Designing a minibinder against kinetoplastid membrane protein 11

The target is kinetoplastid membrane protein 11, a small helical protein of parasites such as Leishmania and Trypanosoma.

Target sequence: MATTYEEFAAKLDRLDAEFAKKMEEQNKRFFADKPDEATLSPEMKEHYEKFEKMIQEHTDKFNKKMREHSEHFKAKFAELLEQQKNAQFPGK

The site runs along the target's helices, where phenylalanines, methionines and leucines lie among histidines and other polar or charged residues. The binder has 63 residues and three helices, the second of which supplies most of the interface.

Starting binder: FFEELLASDNPDEREFAREWLRVYDPDRRSLSRYDRIKDAARRAYRRGRKLSPEAEAEFSQFL

Co-folded model of the target and the binder:
């Protein structure tokens, strides 16, 4: 494999940044159409605020999950590189 | 990059690529699903309606 650890880690960081950007854009589109609070009934205001909280919770969990997956695969890639490096040494 | 690993003669490289795809593909699909639910909620609120309980439950499933 010709890819270094630093090159692989940078690729995962770019993918994570792309996902984070897409999530942010989705949230911005949602909040750009935020209804005027003065026009909402109390029931509709409560429901809207509940969904806002769910969006925030989902965003936080998604970002944490992506971070955990990236760290997992960075570690696995480092192990794979060590295996290749050890297989190349005559004195194993 | 991951296509090379799937075609590798090394079984450890193949397994690495398969595991990554199993994780990455659901994440990619979930972004599209979340976008649709957010759009549906936007449309419902513009009409003065609540998001359906089914759609709300689907969104919560991925929390």
């Amino acid at each position: 494999m010709a890819t270094t650890y630093e090159e692989f880690a940078a690729k995962l960081d770019r993918l994570d940044a792309e996902f984070a950007k897409k999530m942010e854009e989705q949230n911005k589109r949602f909040f750009a159409d935020k209804p005027d609070e003065a026009t909402l009934s109390p029931e509709m205001k409560e429901h809207y605020e509940k969904f806002e909280k769910m969006i925030q919770e989902h965003t936080d969990k998604f970002n944490k999950k992506m971070r955990e997956h990236s760290e997992h695969f960075k570690a696995k890639f480092a192990e794979l590189l060590e295996q290749q490096k050890n297989a190349q040494f005559p004195g194993k | 990059f991951f296509e090379e690993l799937l075609a590798s003669d090394n079984p450890d490289e193949r397994e690495f690529a398969r595991e990554w795809l199993r994780v990455y593909d659901p994440d990619r699909r979930s972004l599209s699903r979340y976008d649709r639910i957010k759009d549906a909620a936007r449309r419902a609120y513009r009409r003065g309606r609540k998001l359906s309980p089914e759609a709300e439950a689907e969104f919560s499933q991925f929390l």

All structures and binding effects here are model predictions, and experiments might show something different. Each candidate mutates the running best, which at first is the starting binder, and is compared with it.

Candidate 1. Carrying S60→D, the design is probably a weaker binder than the running best. S60, on the binder's third helix, only grazes target M54. Placing a carboxylate beside that nonpolar side chain may be costly, but the mutant has no reliable modelled pose to confirm this. Serine stays.

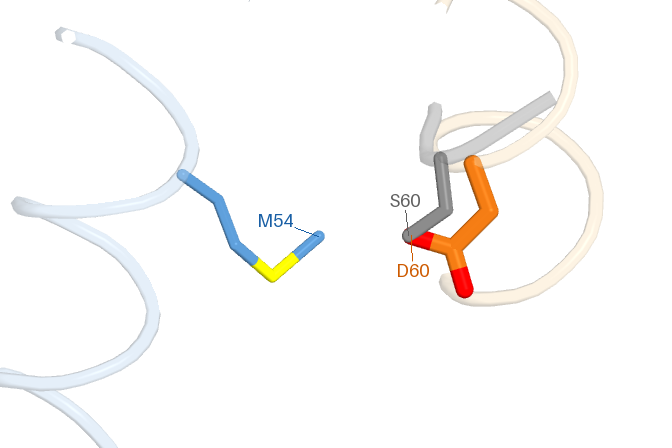
S60→D beside target M54, with the old side chain in gray, the new one in orange and the target in blue. Throughout, dashed lines are the polar contacts of just the one model drawn; the text counts only contacts that most of the models share.

Candidate 2. Predicted binding under K38→L/F62→L is improved, and this becomes the running best. On the binder's second helix, K38 hydrogen-bonds to target Q26 and N27, whereas leucine nestles against target Q26, F30, F51 and I55. Binder Y34 picks up a hydrogen bond to target N27. On the third helix, L62 rests against target H58, which the phenylalanine hardly reaches. A largely nonpolar patch plausibly suits leucine better than lysine, although the two mutations share the credit.

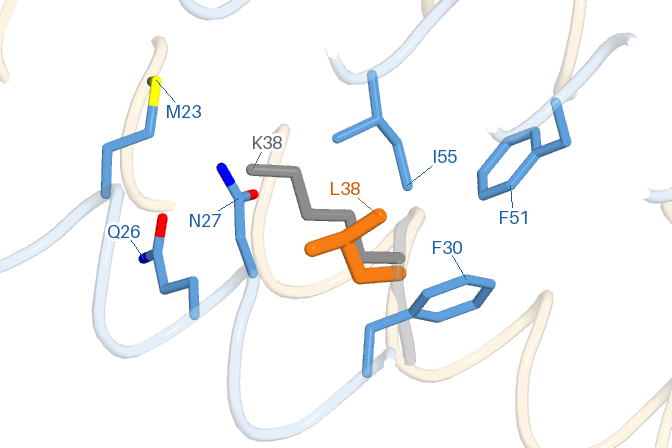
K38→L among target Q26, N27, F30, F51 and I55.

Candidate 3. D12→E/L62→G, when placed in the running best, unfavorably shifts predicted binding. Either acid at binder position 12 only brushes target L80 and Q83. Glycine gives up most of the contact with target H58, and neighboring binder L63 loses target H58 and K61. Lost packing and glycine's tendency to loosen helices are likely causes, though neither mutation is tested alone. Both are discarded.

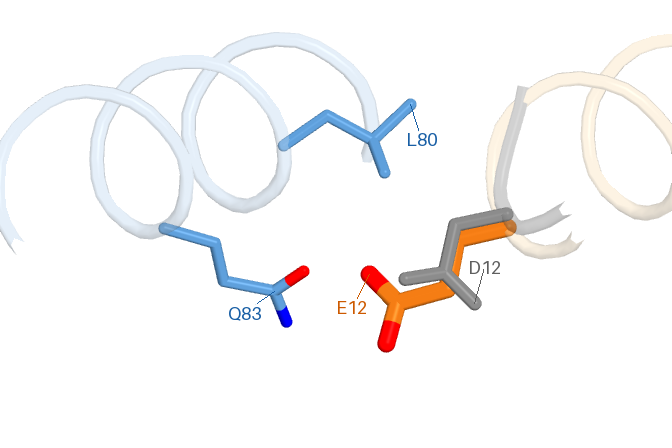
D12→E near target L80 and Q83.

Candidate 4. Carrying D27→H, the design probably binds no differently from the running best. Binder D27, midway along the second helix, touches target M66 and hydrogen-bonds to target H69. Histidine keeps both interactions and adds packing against target K65 and H69. Extra contact brings no evident advantage, so aspartate remains.

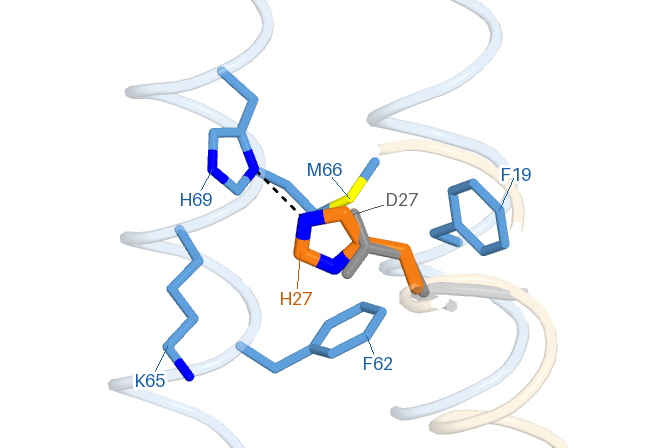
D27→H with target K65, M66 and H69.

Candidate 5. Modelled binding under L38→I/Y45→L is impaired. Isoleucine retains target F30 and I55 but loses Q26 and F51. Near the end of the binder's second helix, Y45 contacts target F30, M44, H47 and Y48 and hydrogen-bonds to that histidine; leucine reaches only F30 and Y48. Both replacements are hydrophobic, which suggests that shape and reach also matter. The pair is dropped.

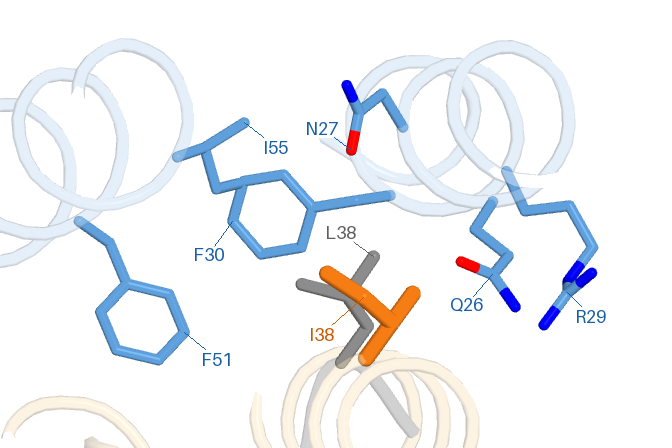
L38→I among target Q26, F30, F51 and I55.

Candidate 6. F16→Y, when placed in the running best, shifts predicted binding sharply for the worse. Binder F16, early in the second helix, sits among target F8, F73, K76, F77 and L80. Burying a hydroxyl in these mostly nonpolar surroundings may carry a penalty, but the mutant cannot be placed with confidence, so its contacts are unknown. Phenylalanine stays.

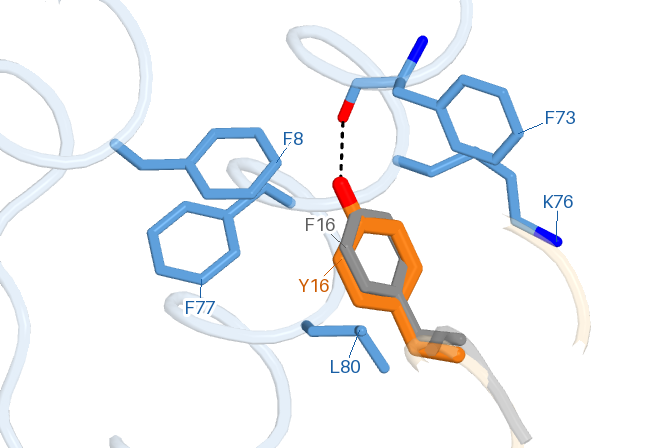
F16→Y with target F8, F73, K76, F77 and L80.

Candidate 7. Carrying G48→W, the design is probably a far weaker binder than the running best. G48 lies in the loop after the binder's second helix, just within reach of target M44. No dependable pose emerges for the mutant. The bulky ring may crowd the target, or the turn may need backbone angles that glycine adopts most easily. Glycine is kept.

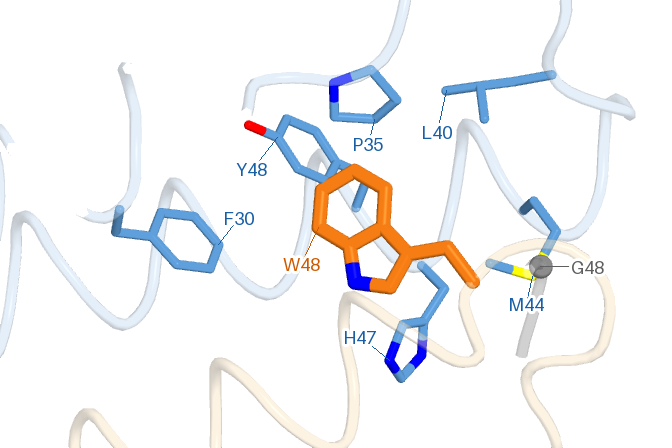
G48→W laid onto the earlier design's pose, near target F30, M44, H47 and Y48.

Candidate 8. Computed binding under L31→F is impaired. Binder L31, in the second helix, lies against target F19, K22 and M23 and makes a backbone hydrogen bond with target Q26. Phenylalanine preserves all of this and also reaches target F62, while binder D27 trades packing on target M66 for a salt bridge to target K65. These contacts do not clearly explain the decline. Leucine stays.

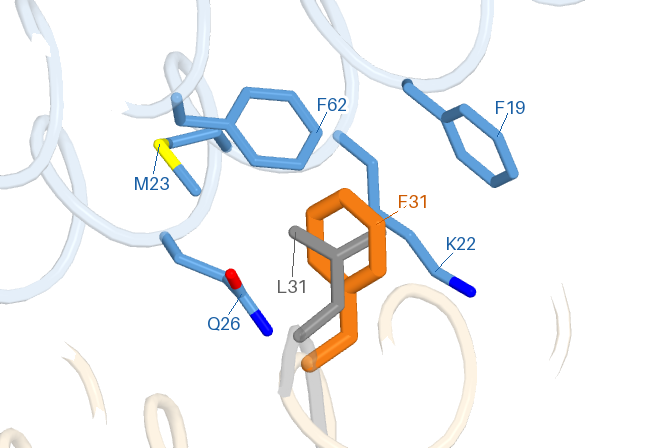
L31→F among target F19, K22, M23, Q26 and F62.

Candidate 9. A41→S/L63→F, when placed in the running best, unfavorably shifts expected binding. Serine on the second helix still touches target F51, but brings a polar group to an aromatic surface. At the binder's C terminus, phenylalanine keeps target H58 and F62 and exchanges target K61 for M23, while binder L62 loses target H58. Either mutation could be responsible, and neither is retained.

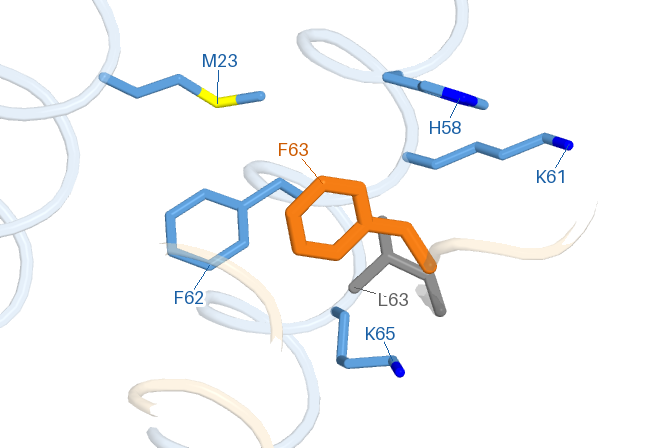
L63→F near target M23, H58, K61 and F62.

Candidate 10. Carrying S30→I, the design is probably a stronger binder than the running best, and replaces it. Binder S30, in the second helix, makes no lasting contact with the target, whereas isoleucine leans on target F62. No other contacts change, so the benefit plausibly comes from covering that aromatic ring without sacrificing an existing interaction.

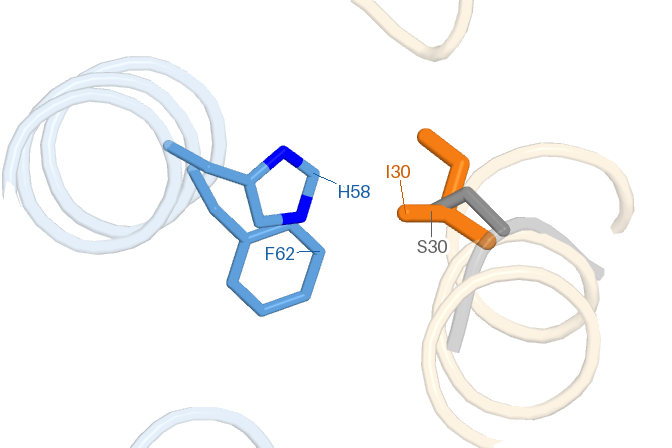
S30→I beside target H58 and F62.

Candidate 11. Predicted binding under F16→Y, now in the binder carrying I30, is impaired. This time a pose is available: tyrosine keeps the phenylalanine's partners, target F8, F73, K76, F77 and L80, and adds a hydrogen bond to the backbone of target F73. That bond may not repay the cost of stripping water from the hydroxyl. Phenylalanine again stays.

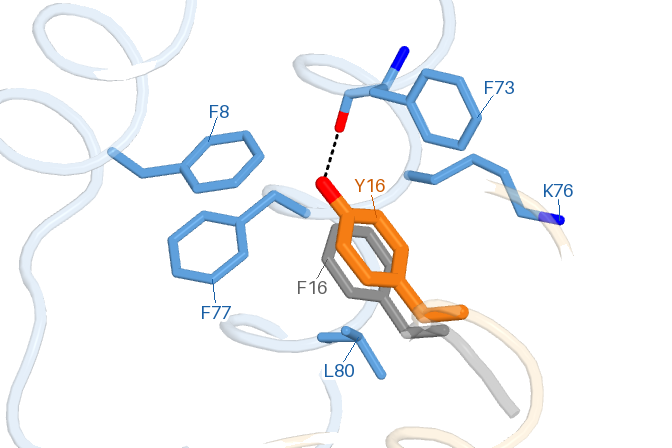
F16→Y surrounded by target F8, F73, K76, F77 and L80.

Candidate 12. W20→D/L38→Y, when placed in the running best, greatly weakens modelled binding. Binder W20, on the second helix, spans target L15 and F73, while aspartate touches only F73 and brings charge to a hydrophobic surface. Tyrosine at binder position 38 keeps target Q26, F51 and I55 but loses F30. Both changes remove nonpolar contact and may contribute, and both are rejected.

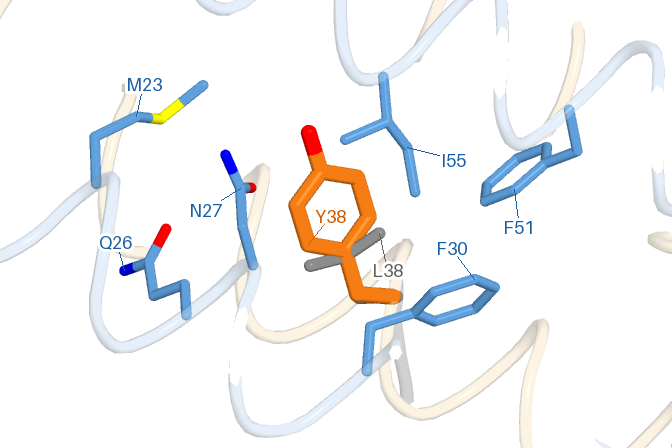
L38→Y among target Q26, F30, F51 and I55.

Candidate 13. Carrying R42→I, the design probably binds about as well as the running best. Binder R42, late in the second helix, lies on target F30 and forms a salt bridge with target D33. Isoleucine touches both without the charge pairing, and binder D39 gains a salt bridge to target R29, which may compensate. Arginine is retained.

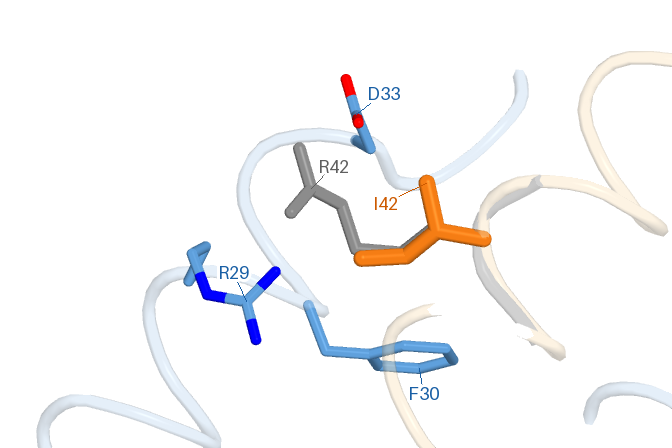
R42→I with target R29, F30 and D33.

Candidate 14. Computed binding under D12→A/Y45→F is improved, making this the running best. Alanine, like aspartate, only skims target L80 and Q83. Phenylalanine keeps the tyrosine's packing with target F30, M44, H47, Y48 and F51 but lacks its hydrogen bond to H47, which therefore seems dispensable. Elsewhere, binder W20 gains target F8 and binder D27 gains target F19. Alanine may steady the second helix and phenylalanine may be easier to bury, but their effects cannot be separated.

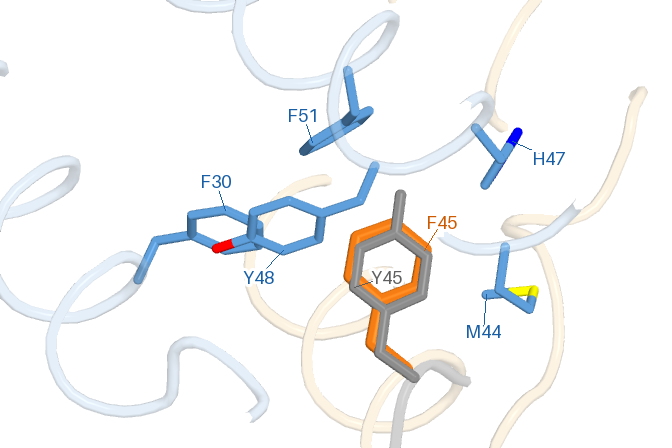
Y45→F among target F30, M44, H47, Y48 and F51.

Candidate 15. W20→Y/R28→D, when placed in the running best, causes a large drop in predicted binding. Tryptophan covers target F8, L12, L15 and F73, while the smaller tyrosine reaches only L12 and F73. Two helical turns along, binder R28 lies against target F19; aspartate instead forms a salt bridge with target K22. The new charge pair apparently cannot make up for the combined loss of packing. Neither mutation is kept.

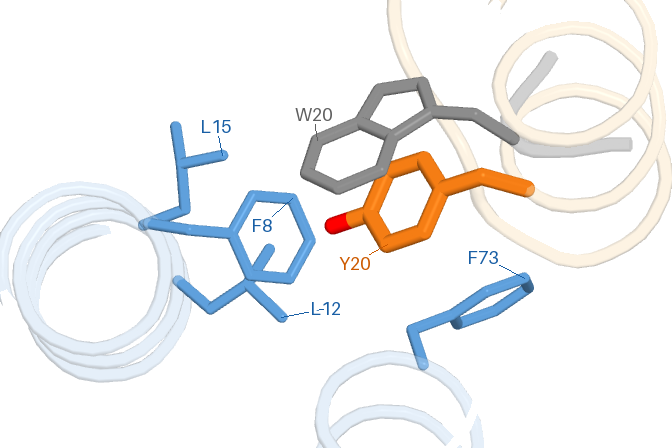
W20→Y with target F8, L12, L15 and F73.

Candidate 16. Carrying Y34→R/L63→Q, the design is probably no different a binder from the running best. Binder Y34, in the second helix, contacts target M23, Q26 and H58 and hydrogen-bonds to target N27. Arginine keeps target M23 and hydrogen-bonds to target Q26, N27, H58, T59 and the I55 backbone. Glutamine largely surrenders the terminal leucine's packing with target H58, K61 and F62. Gains and losses may cancel, and the running best is unchanged.

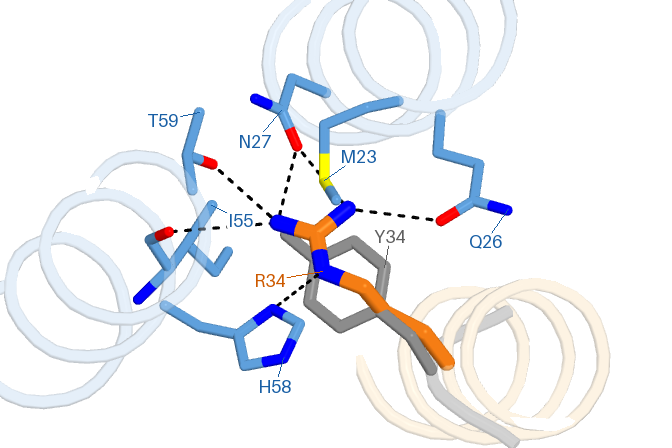
Y34→R among target M23, Q26, N27, I55, H58 and T59.

Candidate 17. Expected binding under D27→H/L51→V is severely impaired. Histidine keeps target F19 and M66 and adds F62, but lacks the hydrogen bond to target H69 that it retains in candidate 4. Valine in the binder's loop preserves leucine's contacts with target H47 and F51, while binder W20 loses target F8. The missing hydrogen bond may matter, although a cost from valine cannot be excluded. The pair is discarded.

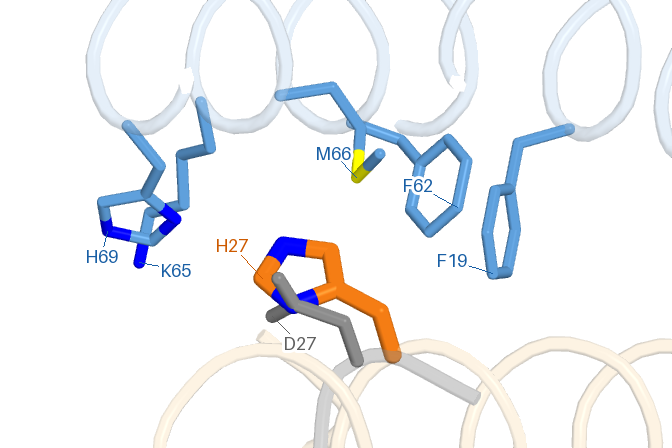
D27→H near target F19, F62, M66 and H69.

Candidate 18. D27→H/Y34→R, when placed in the running best, shifts modelled binding very unfavorably. Arginine hydrogen-bonds to target Q26, N27, H58 and T59, in place of tyrosine's mix of packing and bonding. Histidine again lacks the bond to target H69, binder W20 loses target F8, and binder Y24 loses target F19. Each mutation appears earlier in a neutral candidate, suggesting that tolerance depends on the surrounding sequence. Neither is adopted.

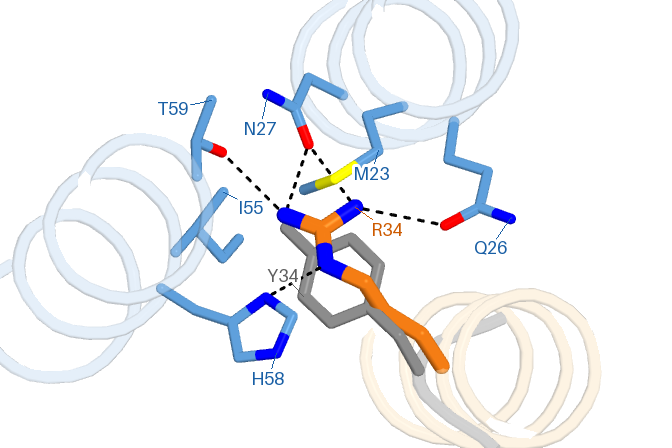
Y34→R with target Q26, N27, H58 and T59.

The best design overall is candidate 14, which carries D12→A/S30→I/K38→L/Y45→F/F62→L relative to the start. It is predicted to bind far better than the starting binder, and its interface is modelled with confidence.

Final binder: FFEELLASDNPAEREFAREWLRVYDPDRRILSRYDRILDAARRAFRRGRKLSPEAEAEFSQLL

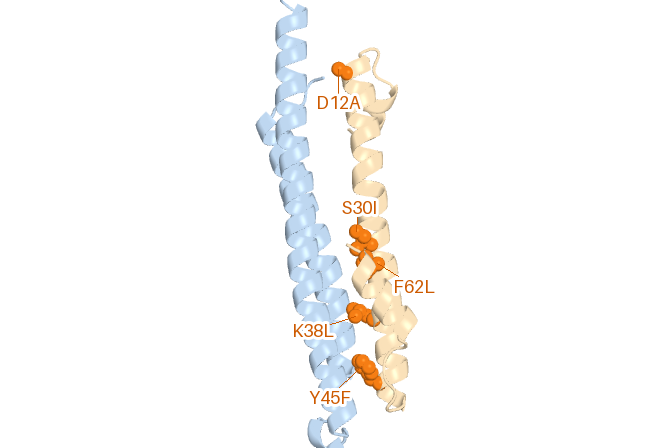
The final complex, with the target in pale blue, the binder in pale orange and the side chains that differ from the start as orange spheres.

For this target, the predictions favor a long helical face of closely fitted nonpolar side chains. At one end, binder F16 and W20 cover the patch around target F8 and F73, which appears to prefer a hydroxyl-free ring at the first position and a large ring at the second. In the middle, binder I30 covers target F62, the only gain traced to a single mutation, and leucine is preferred to phenylalanine at binder position 31. At the other end, binder L38 and an aromatic F45 engage target F30 and F51, while binder L62 and L63 pack around target H58.

Among polar contacts, the predictions favor keeping binder D27 hydrogen-bonded to target H69, whereas the salt bridge from binder R42 seems replaceable. They disfavor tyrosine at binder position 16 and, with less structural support, tryptophan at 48 and aspartate at 60. Paired mutations also argue against shrinking binder W20 or L62, replacing the ring at position 45 with leucine, or reshaping L38. Across these models, an added hydrogen bond or salt bridge is a less reliable guide than well-fitted nonpolar packing.